# Mutating a nanobody against NMDA receptor-regulated 1-like protein

The target was NMDA receptor-regulated 1-like protein.

Target sequence: MAASLPSKEANLFKLIVKSYETKQYKKGLKAADSILKKFPNHGETLSMKGLTLNCMDRKSEAYELVRQGLKNDLKSHVCWHVFGLLYRSDREYREAIKCYRNALKIDPDNIEILRDLSLLQVAY

Starting nanobody, numbered sequentially along the chain: EVQLVESGGGLVQPGRSLTLSCAASGFAVSTLNMGWYRQAPGKQRELVAAIFKGDYTYADSVKGRFTISRDNAKNSIYLQMNSLRPEDTALYYCAAERPFSSIYYWGQGTQVTVSS

Co-folded model of the target and the binder:
């Protein structure tokens, strides 16, 4: 259900994710900005850029991008999941759980979201 | 070309054990989220167990009875199923998931039947 990107930008999106996983945050931001030059309203790219900025302790910018990403793509499990991760990093656990539940309504089989939800539900 | 091939299903009596195997090709099992799902007739598919970056997740109904594991050298994941019950009867699927995407790869499934 996520909006499709052309092949070049889809590969850049994969690079954002890999860069986030390997903590190469500046590399991921550069890839995200390249996508956003052509597709400035691509919700999942906005959300992943925000997640990357949150890891760089740029929280105000992160929340703005993630809110905009979700606004642009309300039916994206990626946008909802990322919003939940930001809430979790701020210890807003009830809000994080709500976001994860919304993400799972869209993608019920998602391994990462199921794990993230179960960890908070056991503790809370 | 990504492929997942499950094996090890069969007919077993309640209380017994089975080990399911899933051989992967086209990617290293260490690089994607890996999971076992099951679907009984007339029911929705459900996650049974998953492995993600060394972390494990289990459905409440199988905790303490089932164990997921990974062997990177054989590029395979396994599901050890102990103390099997009739309600564990289902078609079991191996799946691989790319993080932050909707890209999934599924095997054909292996049938587990627990006869009371």
């Amino acid at each position: 259900m996520a909006a499709s990107l052309p092949s070049k930008e889809a590969n850049l999106f994969k690079l954002i994710v890999k860069s986030y996983e390997t903590k190469q945050y500046k590399k991921g931001l550069k890839a995200a900005d390249s996508i956003l030059k052509k597709f400035p309203n691509h919700g999942e790219t906005l959300s992943m850029k925000g997640l990357t900025l949150n890891c760089m302790d740029r929280k105000s910018e992160a929340y703005e991008l993630v809110r905009q990403g979700l606004k642009n793509d309300l039916k994206s499990h990626v946008c909802w999941h990322v919003f939940g991760l930001l809430y979790r990093s701020d210890r807003e656990y009830r809000e994080a759980i709500k976001c994860y539940r919304n993400a799972l309504k869209i993608d019920p089989d998602n391994i990462e979201i199921l794990r993230d939800l179960s960890l908070l539900q056991v503790a809370y | 070309e990504v492929q997942l091939v499950e094996s090890g299903g069969g007919l077993v009596q309640p209380g017994r054990s089975l080990t399911l195997s899933c051989a992967a090709s086209g990617f290293a099992v260490s690089t994607l989220n890996m999971g076992w799902y099951r679907q009984a007739p007339g029911k929705q598919r459900e996650l049974v167990a998953a492995i993600f970056k060394g972390d494990y997740t289990y459905a409440d109904s199988v905790k303490g009875r089932f164990t997921i594991s990974r062997d990177n050298a054989k590029n395979s994941i396994y599901l050890q199923m102990n103390s099997l019950r009739p309600e564990d009867t289902a078609l079991y699927y191996c799946a691989a998931e790319r993080p932050f995407s909707s890209i999934y790869y599924w095997g054909q499934g292996t049938q587990v039947t627990v006869s009371s």

The structures and outcomes were all computed rather than measured, so read every effect on binding as a prediction.

## 1. Asp55Pro

Predicted affinity with Asp55Pro trailed that of the starting design. Asp55, in CDR2, had rested against target Arg115 and formed a salt bridge with it. The variant could not be placed reliably, but proline lacks that charge and restricts the backbone, and either could have hurt.

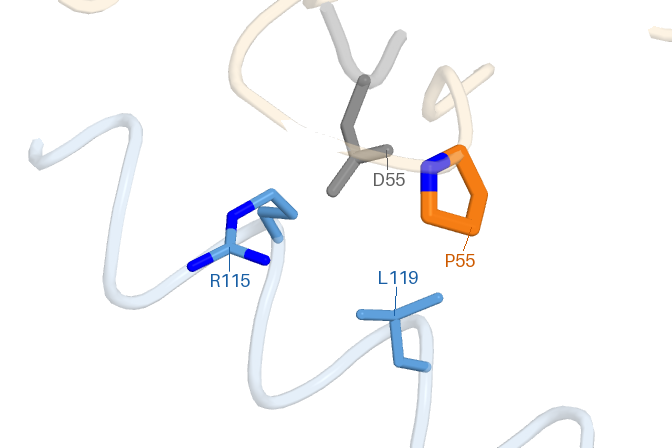
Asp55Pro near target Arg115 and Leu119, with the old side chain gray, the new one orange and target residues blue. In every panel, a dashed line is a polar contact in that particular model; only those that persist from model to model count as bonds in the text.

## 2. Ser102Asn

With Ser102Asn, the complex was predicted to form less readily. This CDR3 serine had only grazed target His77, and the variant's binding mode was uncertain, so the contacts did not explain the loss.

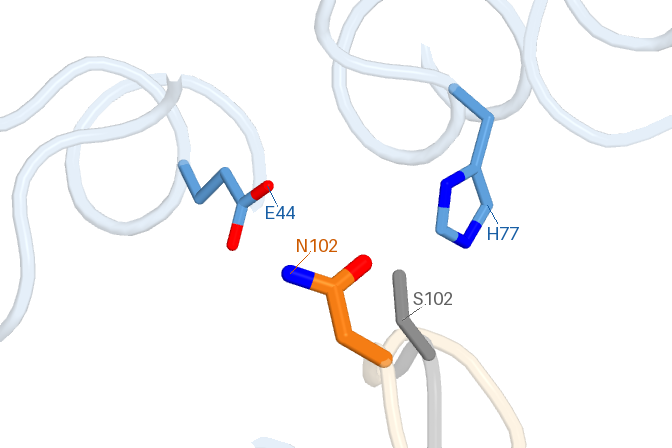
Ser102Asn beside target Glu44 and His77.

## 3. Ser101Glu

Swapping in Ser101Glu left a much weaker predicted binder. Ser101, in CDR3, had hydrogen-bonded to target His77 through its backbone, which glutamate could in principle also do. No dependable structure emerged, but the longer, charged side chain may have unsettled the loop.

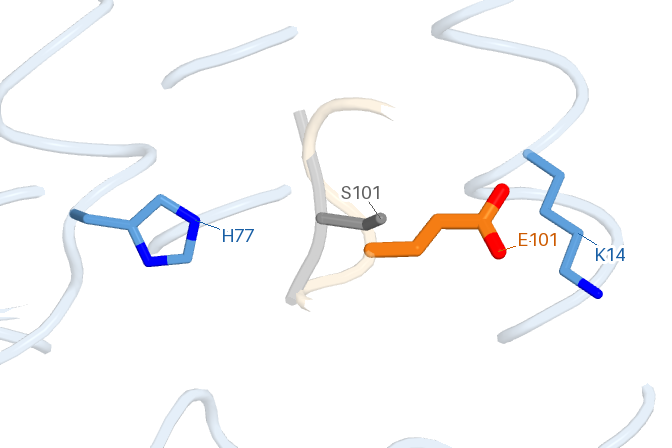
Ser101Glu overlaid on the earlier pose, with target Lys14 and His77.

## 4. Asn33Arg

For Asn33Arg, the prediction was greatly weakened binding. Asn33, in CDR1, had sat against target Ile111. Arginine's placement was unresolved, though it was plausibly too large for a spot next to that hydrophobic side chain.

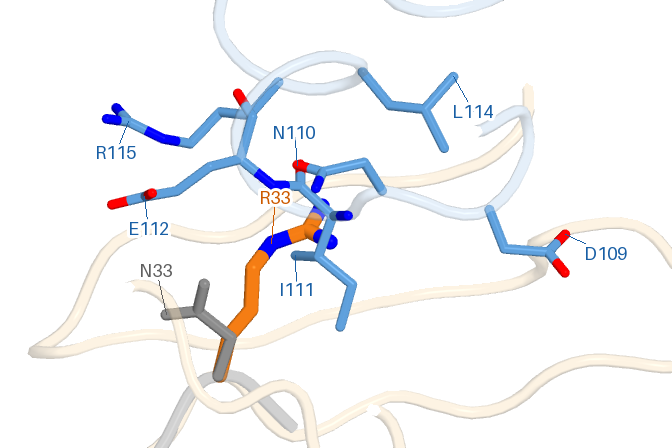
Asn33Arg overlaid on the earlier pose, near target Ile111, Glu112 and Arg115.

## 5. Tyr104Asn

Carrying Tyr104Asn, the nanobody was predicted to bind far worse than the starting design. The CDR3 tyrosine had lain against target Asp107 and Asp109, hydrogen-bonding to Asp107 and the Asn110 backbone. Without a trustworthy model of the variant, what asparagine did there remained unclear.

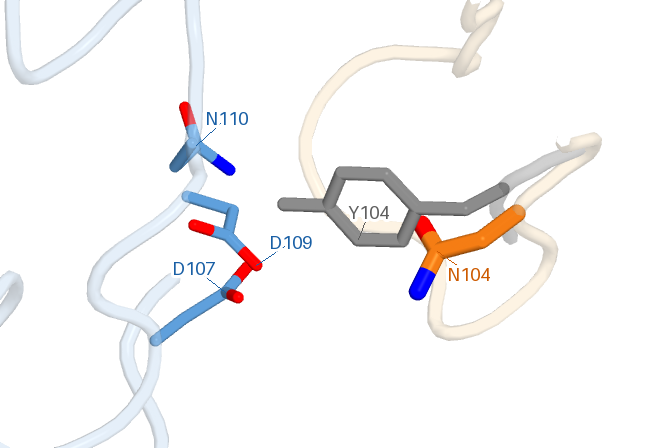
Tyr104Asn overlaid on the earlier pose, with target Asp107, Asp109 and Asn110.

## 6. Met34Tyr

Computed affinity with Met34Tyr fell short of the starting design's. Met34, in CDR1, had hardly reached target Ile111, and the variant gave no clear binding mode. This position usually points into the nanobody core, so a bulky ring may have disturbed the loop's support.

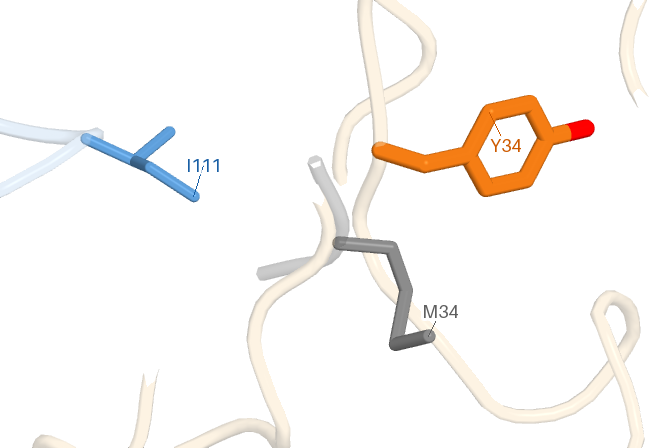
Met34Tyr near target Ile111.

## 7. Phe100His

After Phe100His, the complex was expected to form less readily. Phe100, in CDR3, had nestled among the target's helical residues Val17, Tyr20, Met48, Leu51, Val78, His81, Val82 and Leu85. Histidine could not be located with confidence, but its smaller, more polar ring probably suited this largely hydrophobic pocket less well.

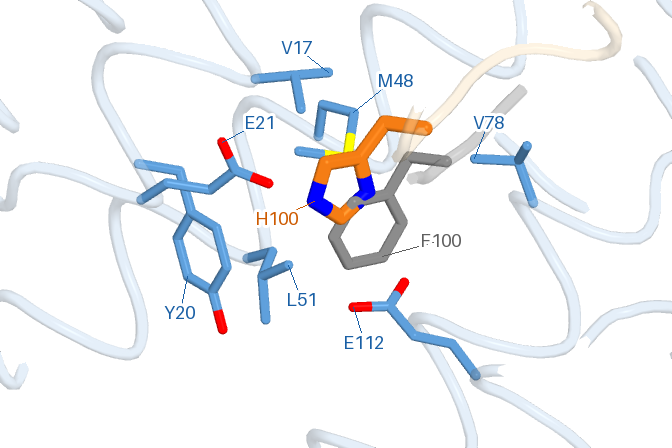
Phe100His overlaid on the earlier pose, among target Val17, Tyr20, Met48, Leu51 and Val78.

## 8. Gly35Tyr

Introducing Gly35Tyr made the nanobody a weaker binder in the model. Gly35, in CDR1, had made only marginal contact with target Ile111. The variant's geometry was uncertain, though a large ring in place of glycine could have crowded its neighbors.

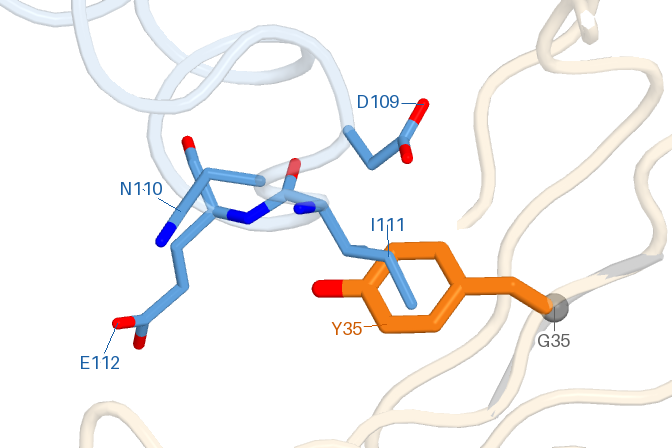
Gly35Tyr overlaid on the earlier pose, with target Asp109 through Glu112.

## 9. Thr57Leu

For Thr57Leu, the prediction was greatly improved binding, making this the best design so far. The CDR2 threonine had only brushed target Arg115 and Ser118, whereas leucine settled against Leu114, a hydrophobic pairing that likely helped.

Elsewhere, binder Asn33 gained a hydrogen bond to target Glu112, and binder Phe52 shifted from Glu112 to Ile111. Binder Glu97 also no longer sat close to the like-charged target Asp107.

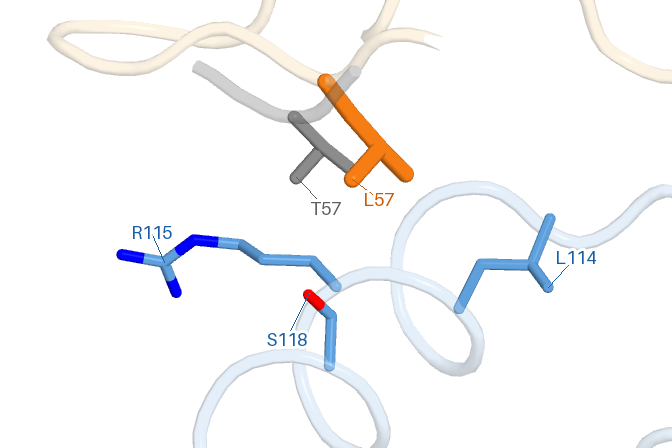
Thr57Leu beside target Leu114, Arg115 and Ser118.

## 10. Asn33Arg with Leu57

Carrying Asn33Arg, the Leu57 design was predicted to bind far worse. Asn33 had now been both touching target Ile111 and hydrogen-bonding to Glu112. Arginine might have paired with that glutamate, yet again no reliable complex emerged, suggesting that fit mattered more than charge.

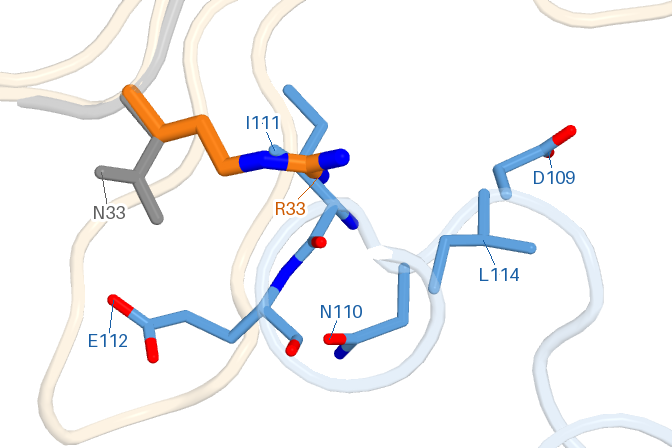
Asn33Arg overlaid on the earlier pose, near target Ile111, Glu112 and Leu114.

## 11. Asn33Leu

Predicted affinity with Asn33Leu lagged far behind that of the best design so far. Leucine is close to asparagine in size but cannot donate the hydrogen bond to target Glu112. Its placement was uncertain, but together with arginine it pointed to a need for a compact, polar residue.

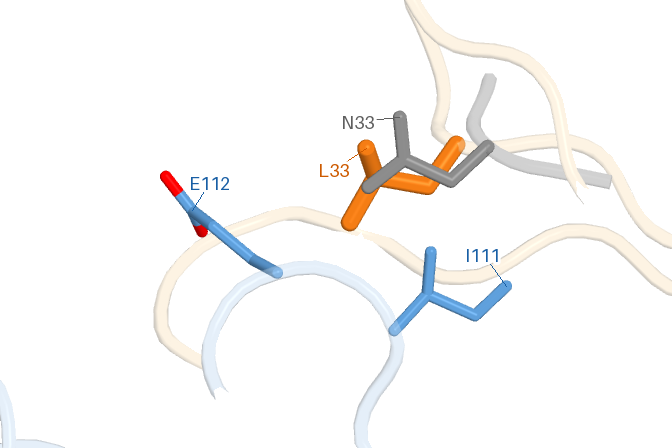
Asn33Leu beside target Ile111 and Glu112.

## 12. Glu97Arg

With Glu97Arg, the complex was predicted to form far less readily. Glu97, in CDR3, had contacted target Asn110 and Ile111 and hydrogen-bonded to the backbone of Ile111 and Glu112. Arginine traded all this for a salt bridge with target Asp107.

Binder Tyr37 also lost its hold on target Asp109, and binder Asn33 left target Ile111. New contacts from binder Phe52, Asp55 and Arg98 apparently could not compensate.

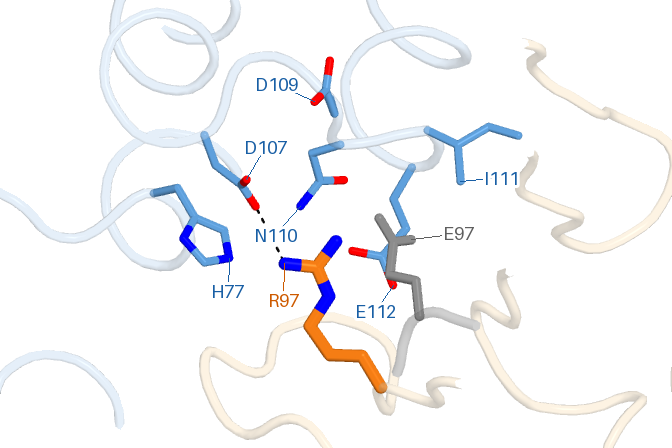
Glu97Arg near target Asp107 and Asp109 through Glu112.

## 13. Tyr104Thr

Swapping in Tyr104Thr gave a stronger predicted binder, and it joined Leu57 in the best design so far. Tyrosine had engaged target Asp107, Asp109 and Asn110, while threonine kept no consistent target contact.

Binder Tyr37 gained contact with target Ile111, and binder Pro99 with target Glu21. Meanwhile, binder Asn33 lost its bond to Glu112, and binder Ala50 its contact with Ile111. Since asparagine had fared badly here, albeit before Leu57, shrinking the side chain was an unlikely explanation. Threonine's branched shape may have favored a better CDR3 conformation.

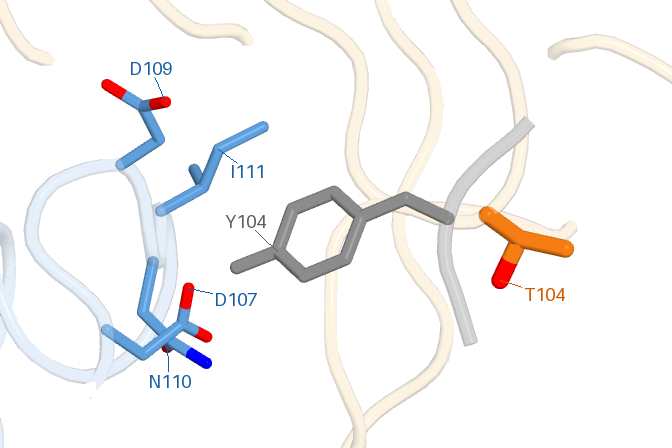
Tyr104Thr near target Asp107, Asp109, Asn110 and Ile111.

## 14. Glu97Gln

For Glu97Gln, predicted binding was essentially unchanged, so Glu97 stayed. Glutamine still touched target Asn110 and Ile111, and bonded to the backbone of Asp109 and Ile111 instead of Ile111 and Glu112. It removed a like-charge approach to Glu112, and binder Leu47 and Ala50 reached Ile111. Shape and hydrogen bonding seemed to matter more than the negative charge.

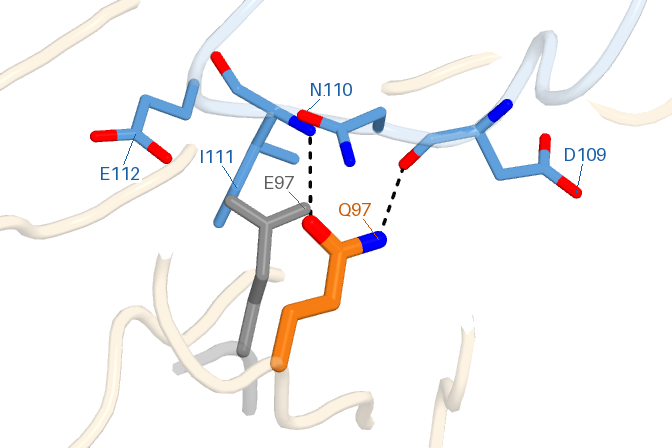
Glu97Gln beside target Asp109 through Glu112.

## 15. Leu57Phe

Carrying Leu57Phe, the nanobody was predicted to bind better and became the best design so far. Leucine had been touching target Leu114 and Arg115, whereas phenylalanine lay against Arg115 and Ser118. A broad aromatic face suits an arginine side chain, which may account for the gain.

Binder Asn33 exchanged its Ile111 contact for a renewed hydrogen bond to target Glu112, while binder Leu47 and Phe52 picked up target Ile111 and Glu112, respectively.

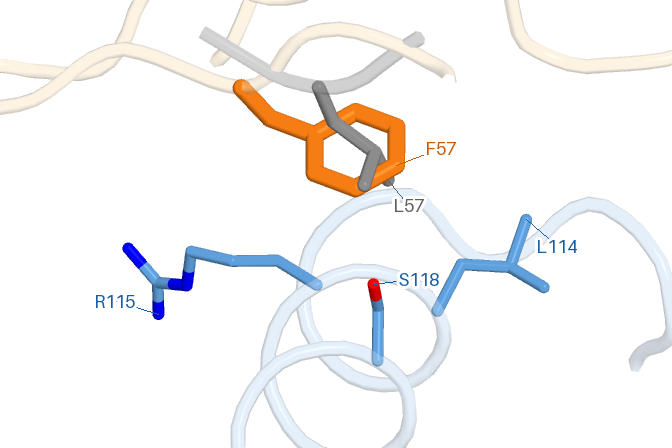
Leu57Phe beside target Leu114, Arg115 and Ser118.

## 16. Ser102Arg

Computed affinity with Ser102Arg fell far below that of the best design so far. By now, Ser102 was hydrogen-bonding to target His77 and Asp107. Arginine instead touched target Ala2 and His77 and formed salt bridges with Glu44 and Asp73. However, binder Phe57 lost target Arg115 and Ser118, suggesting that the new pairings came at a cost across the interface.

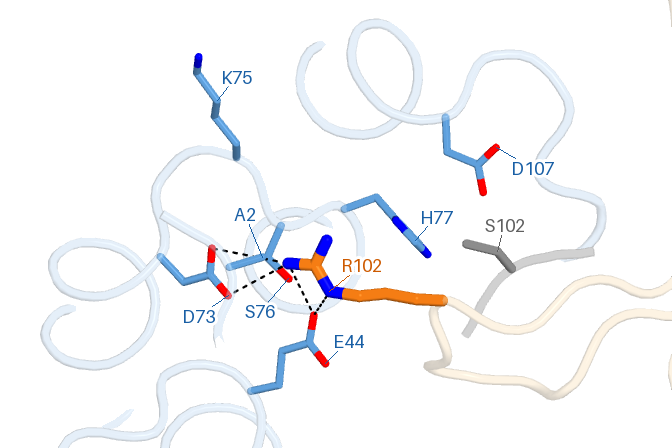
Ser102Arg near target Ala2, Glu44, Asp73, His77 and Asp107.

## 17. Phe100Leu

After Phe100Leu, the complex was expected to form far less readily. Phe100 had filled the hydrophobic pocket, and its backbone had bonded to target Glu112. No convincing structure emerged with leucine. Taken with the histidine result, this suggested that the pocket needed the ring's size and shape as well as its hydrophobicity.

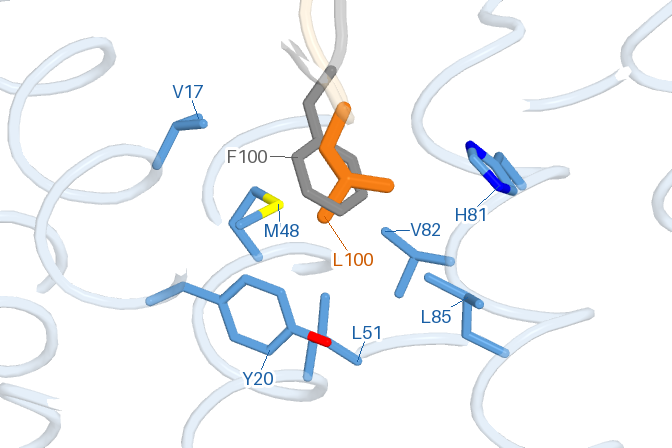
Phe100Leu among target Val17, Tyr20, Met48, Leu51, His81, Val82 and Leu85.

## The overall best design

The best design carried Thr57Phe and Tyr104Thr. It had a confidently modeled interface and was predicted to bind far better than the starting nanobody.

Final sequence: EVQLVESGGGLVQPGRSLTLSCAASGFAVSTLNMGWYRQAPGKQRELVAAIFKGDYFYADSVKGRFTISRDNAKNSIYLQMNSLRPEDTALYYCAAERPFSSITYWGQGTQVTVSS

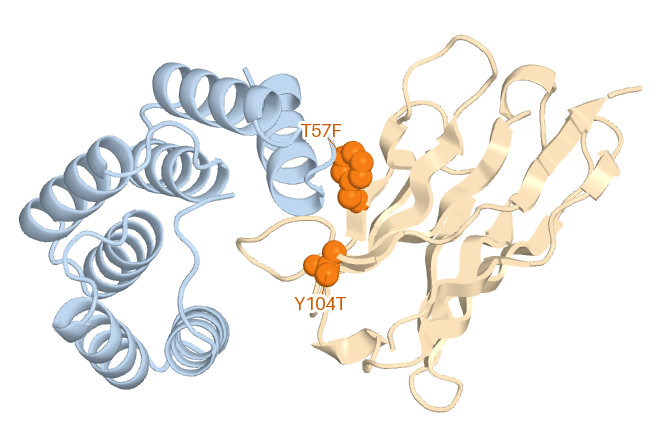
The whole final complex, with the target pale blue, the binder pale orange and the side chains changed by Thr57Phe and Tyr104Thr as orange spheres.

## What this target wants from a binder

The predictions favored phenylalanine at binder position 100, filling the pocket between the target's helices, and a large hydrophobic residue at 57, best of all phenylalanine against target Arg115 and Ser118. Binder Leu47 and Phe52 covered target Ile111, while framework Tyr37, Arg45 and Trp106 held target Asp109, though none of these was varied.

At the polar positions, the predictions favored asparagine at 33, glutamate or glutamine at 97 for bonding to the target backbone, and small serines at 101 and 102. Threonine did best at 104 despite having no steady contact.

The changes to avoid were arginine at 33, 97 or 102, even with acidic target residues nearby, along with leucine at 33, tyrosine at 34 or 35, proline at 55, histidine or leucine at 100, glutamate at 101 and asparagine at 104.